Designing a nanobody against a bacterial nicotinate-nucleotide adenylyltransferase

The site was a patch of helices and loops where charged side chains and two glycines surrounded only a few hydrophobic groups, so a binder had to cover it without stranding polar atoms away from water. It belonged to the probable nicotinate-nucleotide adenylyltransferase of a candidate division WOR-3 bacterium. Nothing was measured: every structure and every change in binding was a model's prediction.

Target sequence: MQKIGIFGGAFDPIHIGHVILVQDVWENVELDKILFLVNYKPPHKEVYASFEDRFNMVKLAVEGIEYFEASDFEAVENIVPSYTVNVLERLKGKLKDAKFFLILGADQYQALTSWYNYNRLVEMVNFVVLKRPGWWLNVTNTEKVIFLDERLIDISSTEIRERIRQGKSIKYLVPEKVFHYITERGLYLRV

Starting nanobody: QVQLVESGGGLVRPGGSLRLSCAASGSIVSDLVVGWYRQAPGKQRELVARILTSGTLFYADSVKGRFTISRDNAKNAVYLQMNSLKPEDTAVYYCNAIDLKRGYDIYWGQGTQVTVSS

Predicted starting complex, target first:
Amino acid sequence: MQKIGIFGGAFDPIHIGHVILVQDVWENVELDKILFLVNYKPPHKEVYASFEDRFNMVKLAVEGIEYFEASDFEAVENIVPSYTVNVLERLKGKLKDAKFFLILGADQYQALTSWYNYNRLVEMVNFVVLKRPGWWLNVTNTEKVIFLDERLIDISSTEIRERIRQGKSIKYLVPEKVFHYITERGLYLRV
Amino acid sequence: QVQLVESGGGLVRPGGSLRLSCAASGSIVSDLVVGWYRQAPGKQRELVARILTSGTLFYADSVKGRFTISRDNAKNAVYLQMNSLKPEDTAVYYCNAIDLKRGYDIYWGQGTQVTVSS
Repeated sequence: MQKIGIFGGAFDPIHIGHVILVQDVWENVELDKILFLVNYKPPHKEVYASFEDRFNMVKLAVEGIEYFEASDFEAVENIVPSYTVNVLERLKGKLKDAKFFLILGADQYQALTSWYNYNRLVEMVNFVVLKRPGWWLNVTNTEKVIFLDERLIDISSTEIRERIRQGKSIKYLVPEKVFHYITERGLYLRV
Repeated sequence: QVQLVESGGGLVRPGGSLRLSCAASGSIVSDLVVGWYRQAPGKQRELVARILTSGTLFYADSVKGRFTISRDNAKNAVYLQMNSLKPEDTAVYYCNAIDLKRGYDIYWGQGTQVTVSS
């Protein structure tokens, strides 16, 4: 049975914090593979780069890391609305004999019971919860939920987009090939 | 090392025009992503216009239709033509370049003052 981590996001853009924290997950949870599941048309969230650009940047960020994979599954399957439970149910139908580990920040985990069809989601996956600045969770690991507090990284896609508009460098906030991609295509120049 | 020198700033009445020049040396301008930024007193620096190596152009909404960015490869320079100037265009204008051939290093000029008197 293959252990597969699911790291979903808009990745607008992907940044070095995403890669570092997910590397920690792979090492500490001993997963076989991690899917960077790029949101196609996330409900209630504005995206600034196209799906194609966001997916291409994730591919560049994980290039050469054999246990990371960029996934366009939401777009290929045209899942709208892309509630996590619906996406994972369809993915599970295609990846038989896989055990799923949904990777979340502590803030997302604290709101998890309000997610669409939460009870079904809990039946399908195990959770990996990453520490966030300002979110303290005084809990113990279980077979269903693993808490990691290996490190704190305070980098956000919002900060990166703002820096681009201001002409500030993002050179070390994103993987080098992602930096080149953003620069060459002029991404995030519009507010 | 890329060096950028801005020129063409000055004092102009509302409705007037100015043309800013950004002369590049140390690299050919067709290898650079070049942008104009501006900063008014007490405000954050903001993008005004950018030209990619492909020739693709970007403009801030506040200047769209009034400003035009262009590149002259023979003179190794980028220009910002500013028409229908308004008092809110008053700022120090900076040229910025990213060298796609040499590590994507970022270079700034020293800036040129544009003042639109109301």

Numbering runs sequentially along each chain, not by an antibody scheme. At the start, the binder's framework lay against target Arg165 to Gly167, its CDR2 loop covered target Arg185, Gly186 and Leu189, and its CDR3 loop reached target Ser169, Lys171 and the helix around Thr183.

The first step made F58L and L100F. Binder Phe58 had rested on target Gly186 and Leu189, while Leu100 grazed target Thr183 and Glu184. Predicted affinity fell sharply, and the starting design remained the baseline. No reliable bound arrangement emerged, so contacts could not show which edit was responsible.

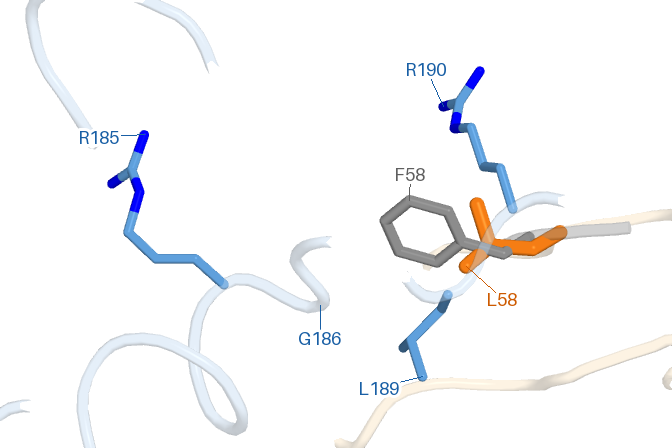
F58L, with the old side chain in gray, the new one in orange, and target Arg185, Gly186, Leu189 and Arg190 in blue. Throughout, dashed lines are the polar contacts of just the one model drawn; a bond that most other predictions lack is treated as absent in the text.

Step two paired V34M with L100T. Binder Val34 had no consistent target contact, and Leu100 only skimmed the target helix. Predicted binding was stronger, and both edits entered the baseline. Met34 stayed off the interface and Thr100 brushed target Glu184, but hydrogen bonds appeared from binder Tyr37 to the backbone of target Ile164 and from the backbone of binder Gly103 to target Lys171. A small polar residue may have suited the acidic neighbor, or Met34 may have adjusted the binder's core.

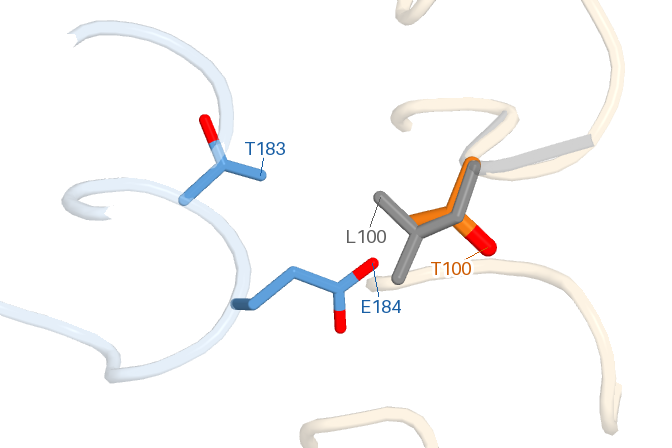
L100T beside target Thr183 and Glu184.

Next came Y59N, replacing a binder tyrosine that lightly touched target Arg190. Computed binding was about level, and the baseline was retained. Asn59 had no lasting target contact, suggesting that the ring had contributed little.

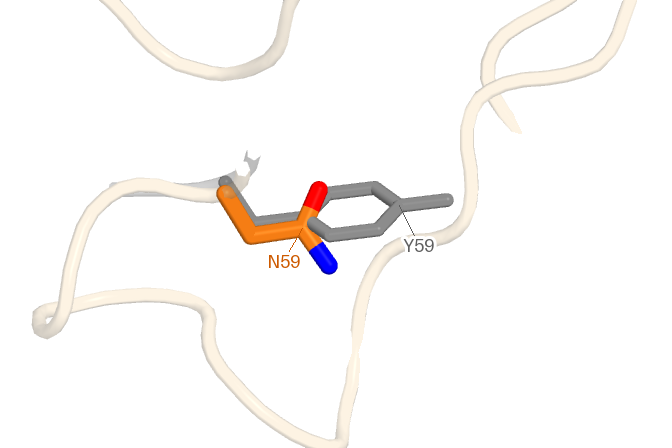
Y59N, with no target residue near enough to be drawn.

Step four, G103D, altered the binder glycine whose backbone bonded to target Lys171. Predicted affinity hardly moved, and glycine stayed. Asp103 kept the backbone bond but formed no salt bridge with the lysine, which may be why its charge brought no benefit.

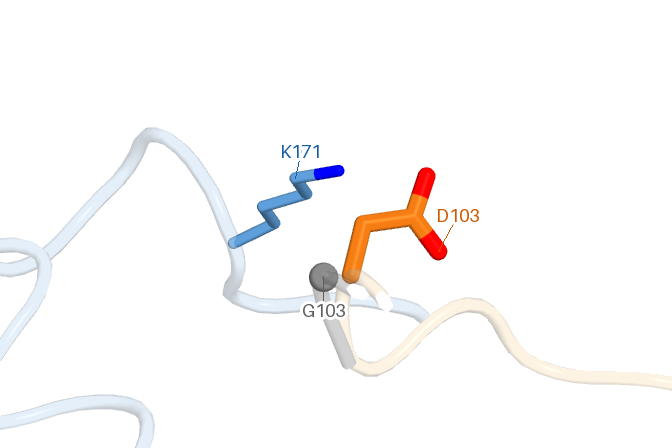
G103D near target Lys171.

In step five, L52H replaced the binder leucine lying against target Arg185 and Gly186. Computed binding went down steeply, and the edit was dropped. The binder could no longer be placed with confidence. Glycine leaves its backbone open to close packing, and a flat, polar histidine probably fitted there less well than leucine.

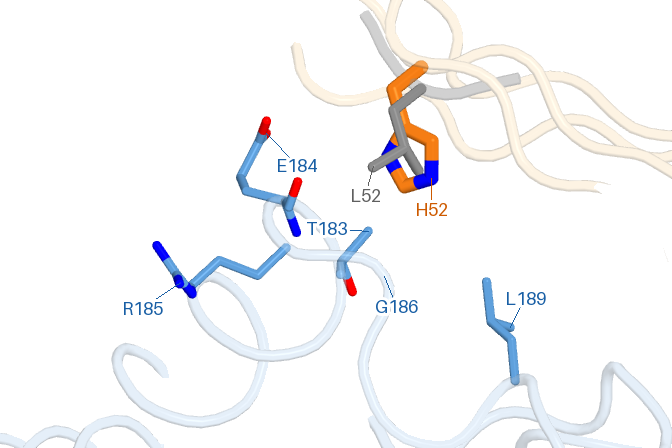
L52H with target Thr183 through Gly186 and Leu189.

Step six combined Y59E and T100Y, at binder positions that had only brushed target Arg190 and Glu184, respectively. Predicted binding was far weaker, and neither edit was kept. There was no dependable complex to inspect. Both designs with an aromatic residue at position 100 had fared badly, hinting at crowding, though each carried a second edit.

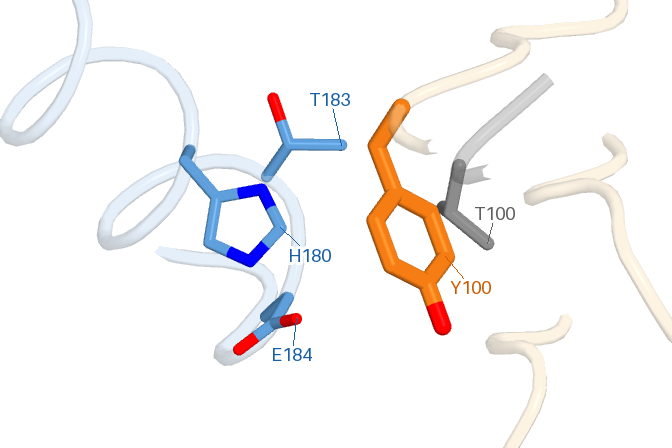
T100Y near target His180, Thr183 and Glu184.

With I98T, step seven changed a binder isoleucine that sat against target Thr183. Predicted affinity decreased, leaving the baseline in place. Thr98 still met Thr183, but a smaller side chain bearing a hydroxyl presumably gave it less nonpolar cover.

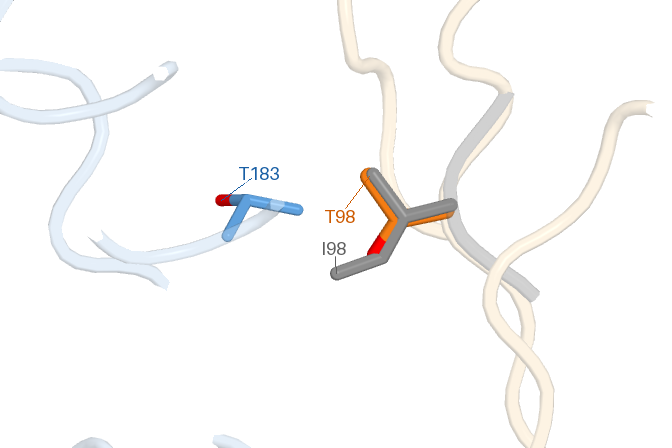
I98T beside target Thr183.

Step eight made F58I and G103P. Binder Phe58 had covered target Gly186 and Leu189, and Gly103 had bonded to target Lys171. Predicted affinity fell a long way, and the pair was discarded. No trustworthy pose remained. Proline restricts the backbone and could have distorted CDR3, but its effect was not separated from the loss of the ring.

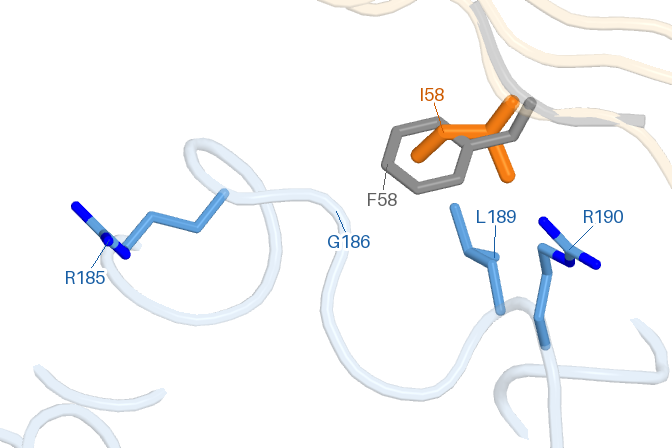
F58I with target Arg185, Gly186, Leu189 and Arg190.

Step nine, I98L, returned to the binder isoleucine on target Thr183. Computed binding went down greatly, so Ile98 stayed. Leu98 still touched Thr183, but binder Tyr37 lost its bond to target Ile164, and binder Tyr104 no longer packed against target Glu184. Together with I98T, this suggested that the position needed both hydrophobicity and isoleucine's branch close to the backbone.

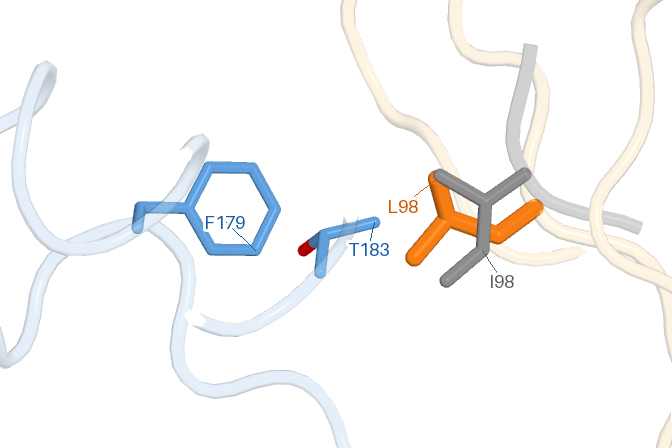
I98L near target Phe179 and Thr183.

V33I and T56K came in step ten. Binder Val33 had just reached target Thr183, while Thr56 had no regular partner. Predicted binding was weaker, and the baseline held. Ile33 pressed more fully on Thr183, Lys56 found no partner, and the bond from binder Tyr37 to target Ile164 disappeared. The added bulk may have nudged the binder aside, although the new charge could also have mattered.

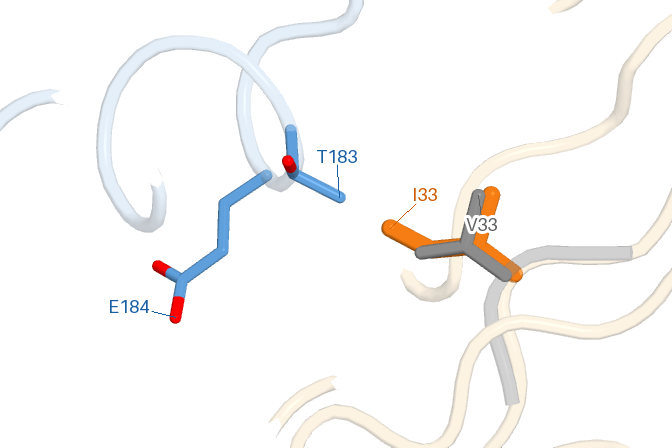
V33I beside target Thr183 and Glu184.

Step eleven made I106M, where the binder's isoleucine had leaned on target Ser169. Predicted affinity rose, and Met106 joined the baseline. In this model it made only glancing contact with target Gly167, so the contacts did not explain the gain. A flexible, unbranched chain may have been easier to accommodate beside this loop.

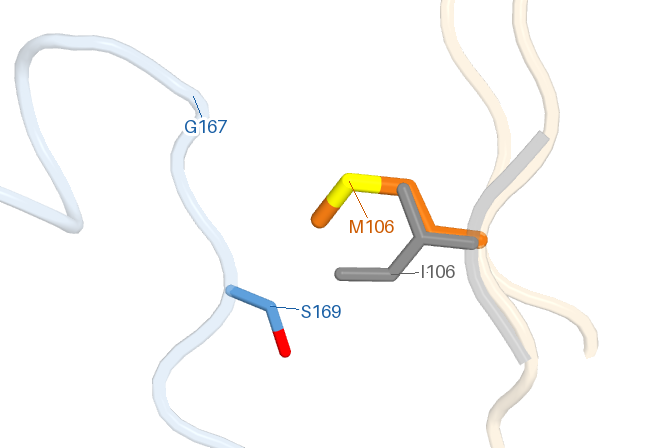
I106M with target Gly167 and Ser169.

Step twelve joined V33I to M106Q. In the new baseline, binder Val33 rested on target Thr183 and Met106 skimmed target Gly167. A large decrease in predicted affinity followed, and neither edit was adopted. Ile33 kept its contact, and Gln106 hydrogen-bonded to the Gly167 backbone. That bond may not have repaid the cost of taking an amide out of water, but V33I had also now appeared in two losses.

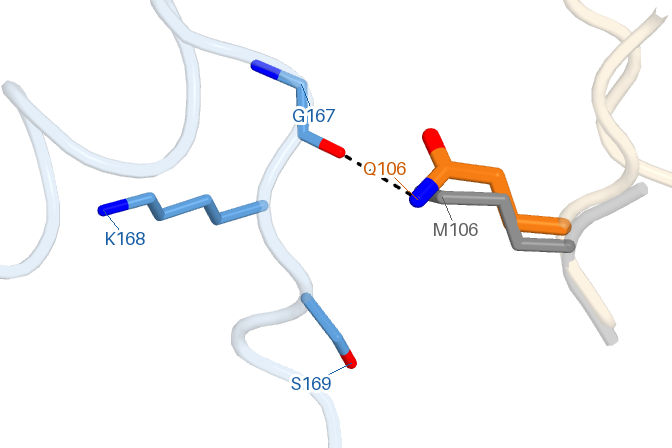
M106Q near target Gly167, Lys168 and Ser169.

In step thirteen, L52S shortened the binder side chain covering target Arg185 and Gly186. Computed binding went down, and leucine was retained. Ser52 had no stable contact, binder Phe58 came off target Gly186, and binder Tyr37 lost its bond to target Ile164. Binder Arg50 gained a hydrogen bond to the target's Thr183 backbone, and binder Asp61 a salt bridge with target Arg190, but these apparently could not replace the lost packing.

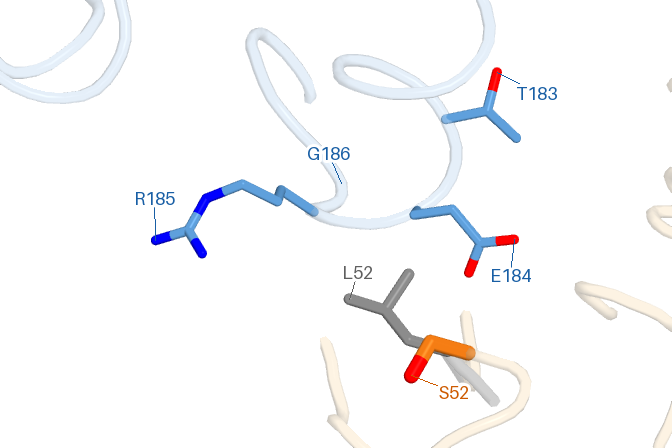
L52S with target Thr183 through Gly186.

Step fourteen made F58L and D105E. Binder Phe58 had lain over target Gly186 and Leu189, and Asp105 had formed a salt bridge with target Lys171. Predicted binding came out weaker, and both edits were set aside. The new residues kept the same partners, leaving the loss unexplained, though a smaller hydrophobic surface or a more flexible acid could have contributed.

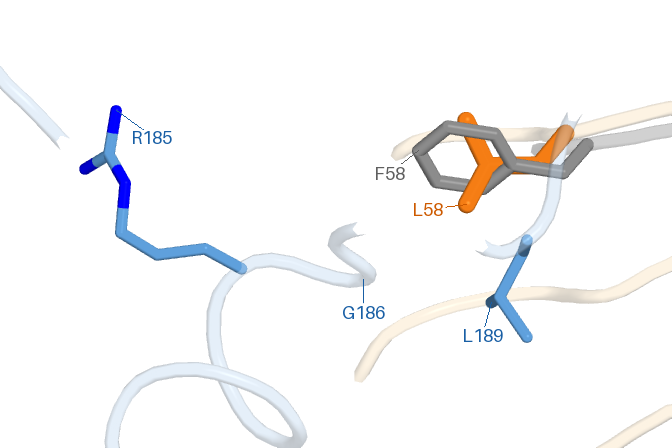
F58L near target Arg185, Gly186 and Leu189.

V33Y and L52V followed in step fifteen, changing the binder's contact with target Thr183 and its cover over target Arg185 and Gly186. Predicted affinity decreased sharply, so the baseline stood. The complex could not be modelled reliably. Tyrosine may have been too large for one site, valine too short for the other, or both.

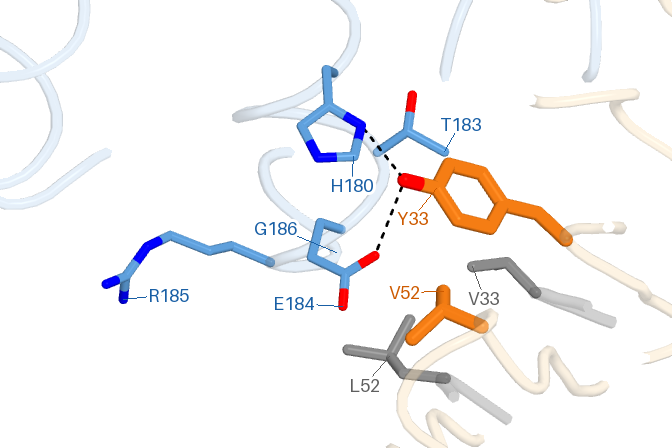
L52V and V33Y with target His180 and Thr183 through Gly186.

Step sixteen combined L52S with Y104F. Binder Leu52 had covered target Arg185 and Gly186, while Tyr104 lay across target Phe179, His180, Thr183 and Glu184 and hydrogen-bonded to the glutamate. Predicted affinity fell, and the pair was not kept. Phe104 preserved the packing without the bond, and Ser52 only grazed Glu184. Binder Tyr37, Arg50 and Phe58 changed contacts as they had with L52S alone, and binder Leu47 lost its backbone bond to target Arg165. Serine alone had caused a comparable loss, so the hydroxyl's value remained unclear.

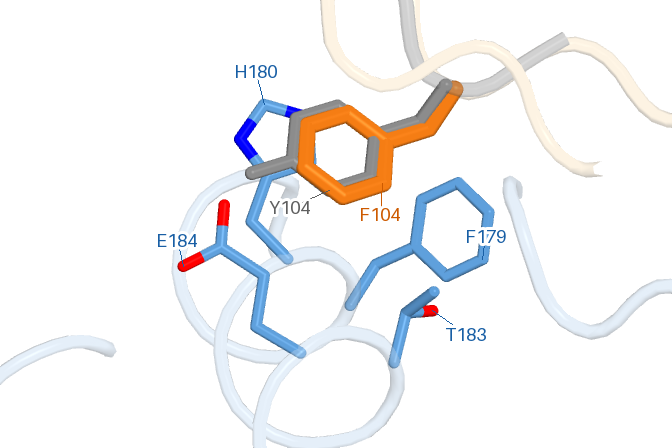
Y104F beside target Phe179, His180, Thr183 and Glu184.

Step seventeen made R50I and Y104W. Binder Arg50 had rested against target Leu189, and Tyr104 had spanned the target helix, bonding to Glu184. Computed binding went up, and both edits passed into the baseline. Ile50 kept the Leu189 contact, while Trp104 covered the same helix residues and hydrogen-bonded to target His180 instead. The broader ring may have fitted the helix better, or isoleucine may have been a better partner for leucine.

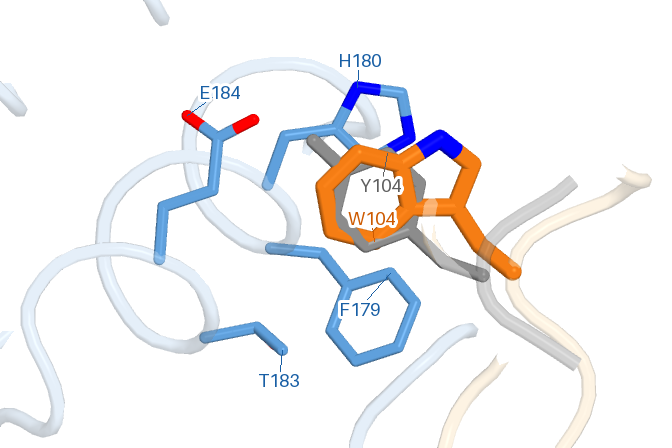
Y104W beside target Phe179, His180, Thr183 and Glu184.

Step eighteen paired the reversal I50R with F58I. Binder Ile50 had touched target Leu189, and Phe58 now reached target Gly186, Leu189 and Arg190. Predicted affinity was essentially unchanged, and the baseline stayed. Both replacements kept those contacts. Unless their effects cancelled, this pointed toward Trp104 for the preceding gain and toward proline for the loss in step eight, though neither was tested alone.

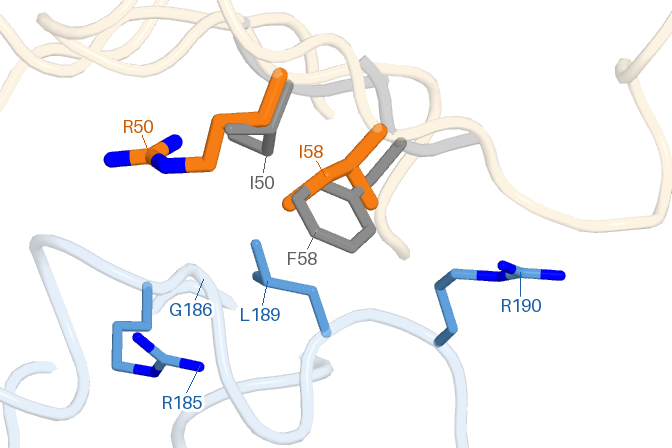
F58I and I50R with target Arg185, Gly186, Leu189 and Arg190.

The best design came from step seventeen and carried V34M, R50I, L100T, Y104W and I106M. Its predicted binding was far stronger than the starting nanobody's, and its interface was modelled with confidence.

Final sequence: QVQLVESGGGLVRPGGSLRLSCAASGSIVSDLVMGWYRQAPGKQRELVAIILTSGTLFYADSVKGRFTISRDNAKNAVYLQMNSLKPEDTAVYYCNAIDTKRGWDMYWGQGTQVTVSS

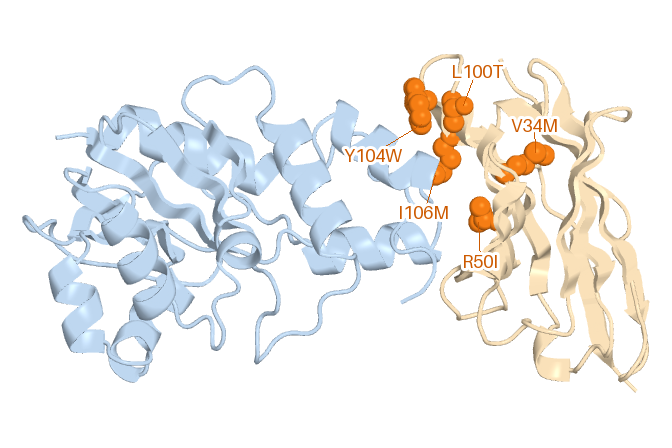
The final complex, with the target in pale blue, the binder in pale orange and the side chains changed from the start as orange spheres.

For this target, the predictions favored closely fitted nonpolar side chains supported by hydrogen bonds. Binder Leu52 over target Arg185 and Gly186, and binder Ile98 on target Thr183, had the clearest support from single edits. The best design also placed a large aromatic hydrogen-bond donor at 104 along the target helix, a small valine at 33, a flexible methionine at 106 by target Gly167, and hydrophobic residues at 50 and 58 over target Leu189, where there seemed to be some latitude. Binder Gly103 and Asp105 held target Lys171, while the unedited framework residues Tyr37, Gln44, Arg45, Leu47 and Trp108 gripped target Ile164 to Gly167. The predictions argued against polar replacements at binder positions 52 and 98 and altered branching at 98. Less certainly, because the edits came in pairs, they disfavored extra bulk at 33, aromatics at 100, leucine at 58, proline at 103 and glutamine at 106. They favored preserving a snug fit over trading it for new polar contacts.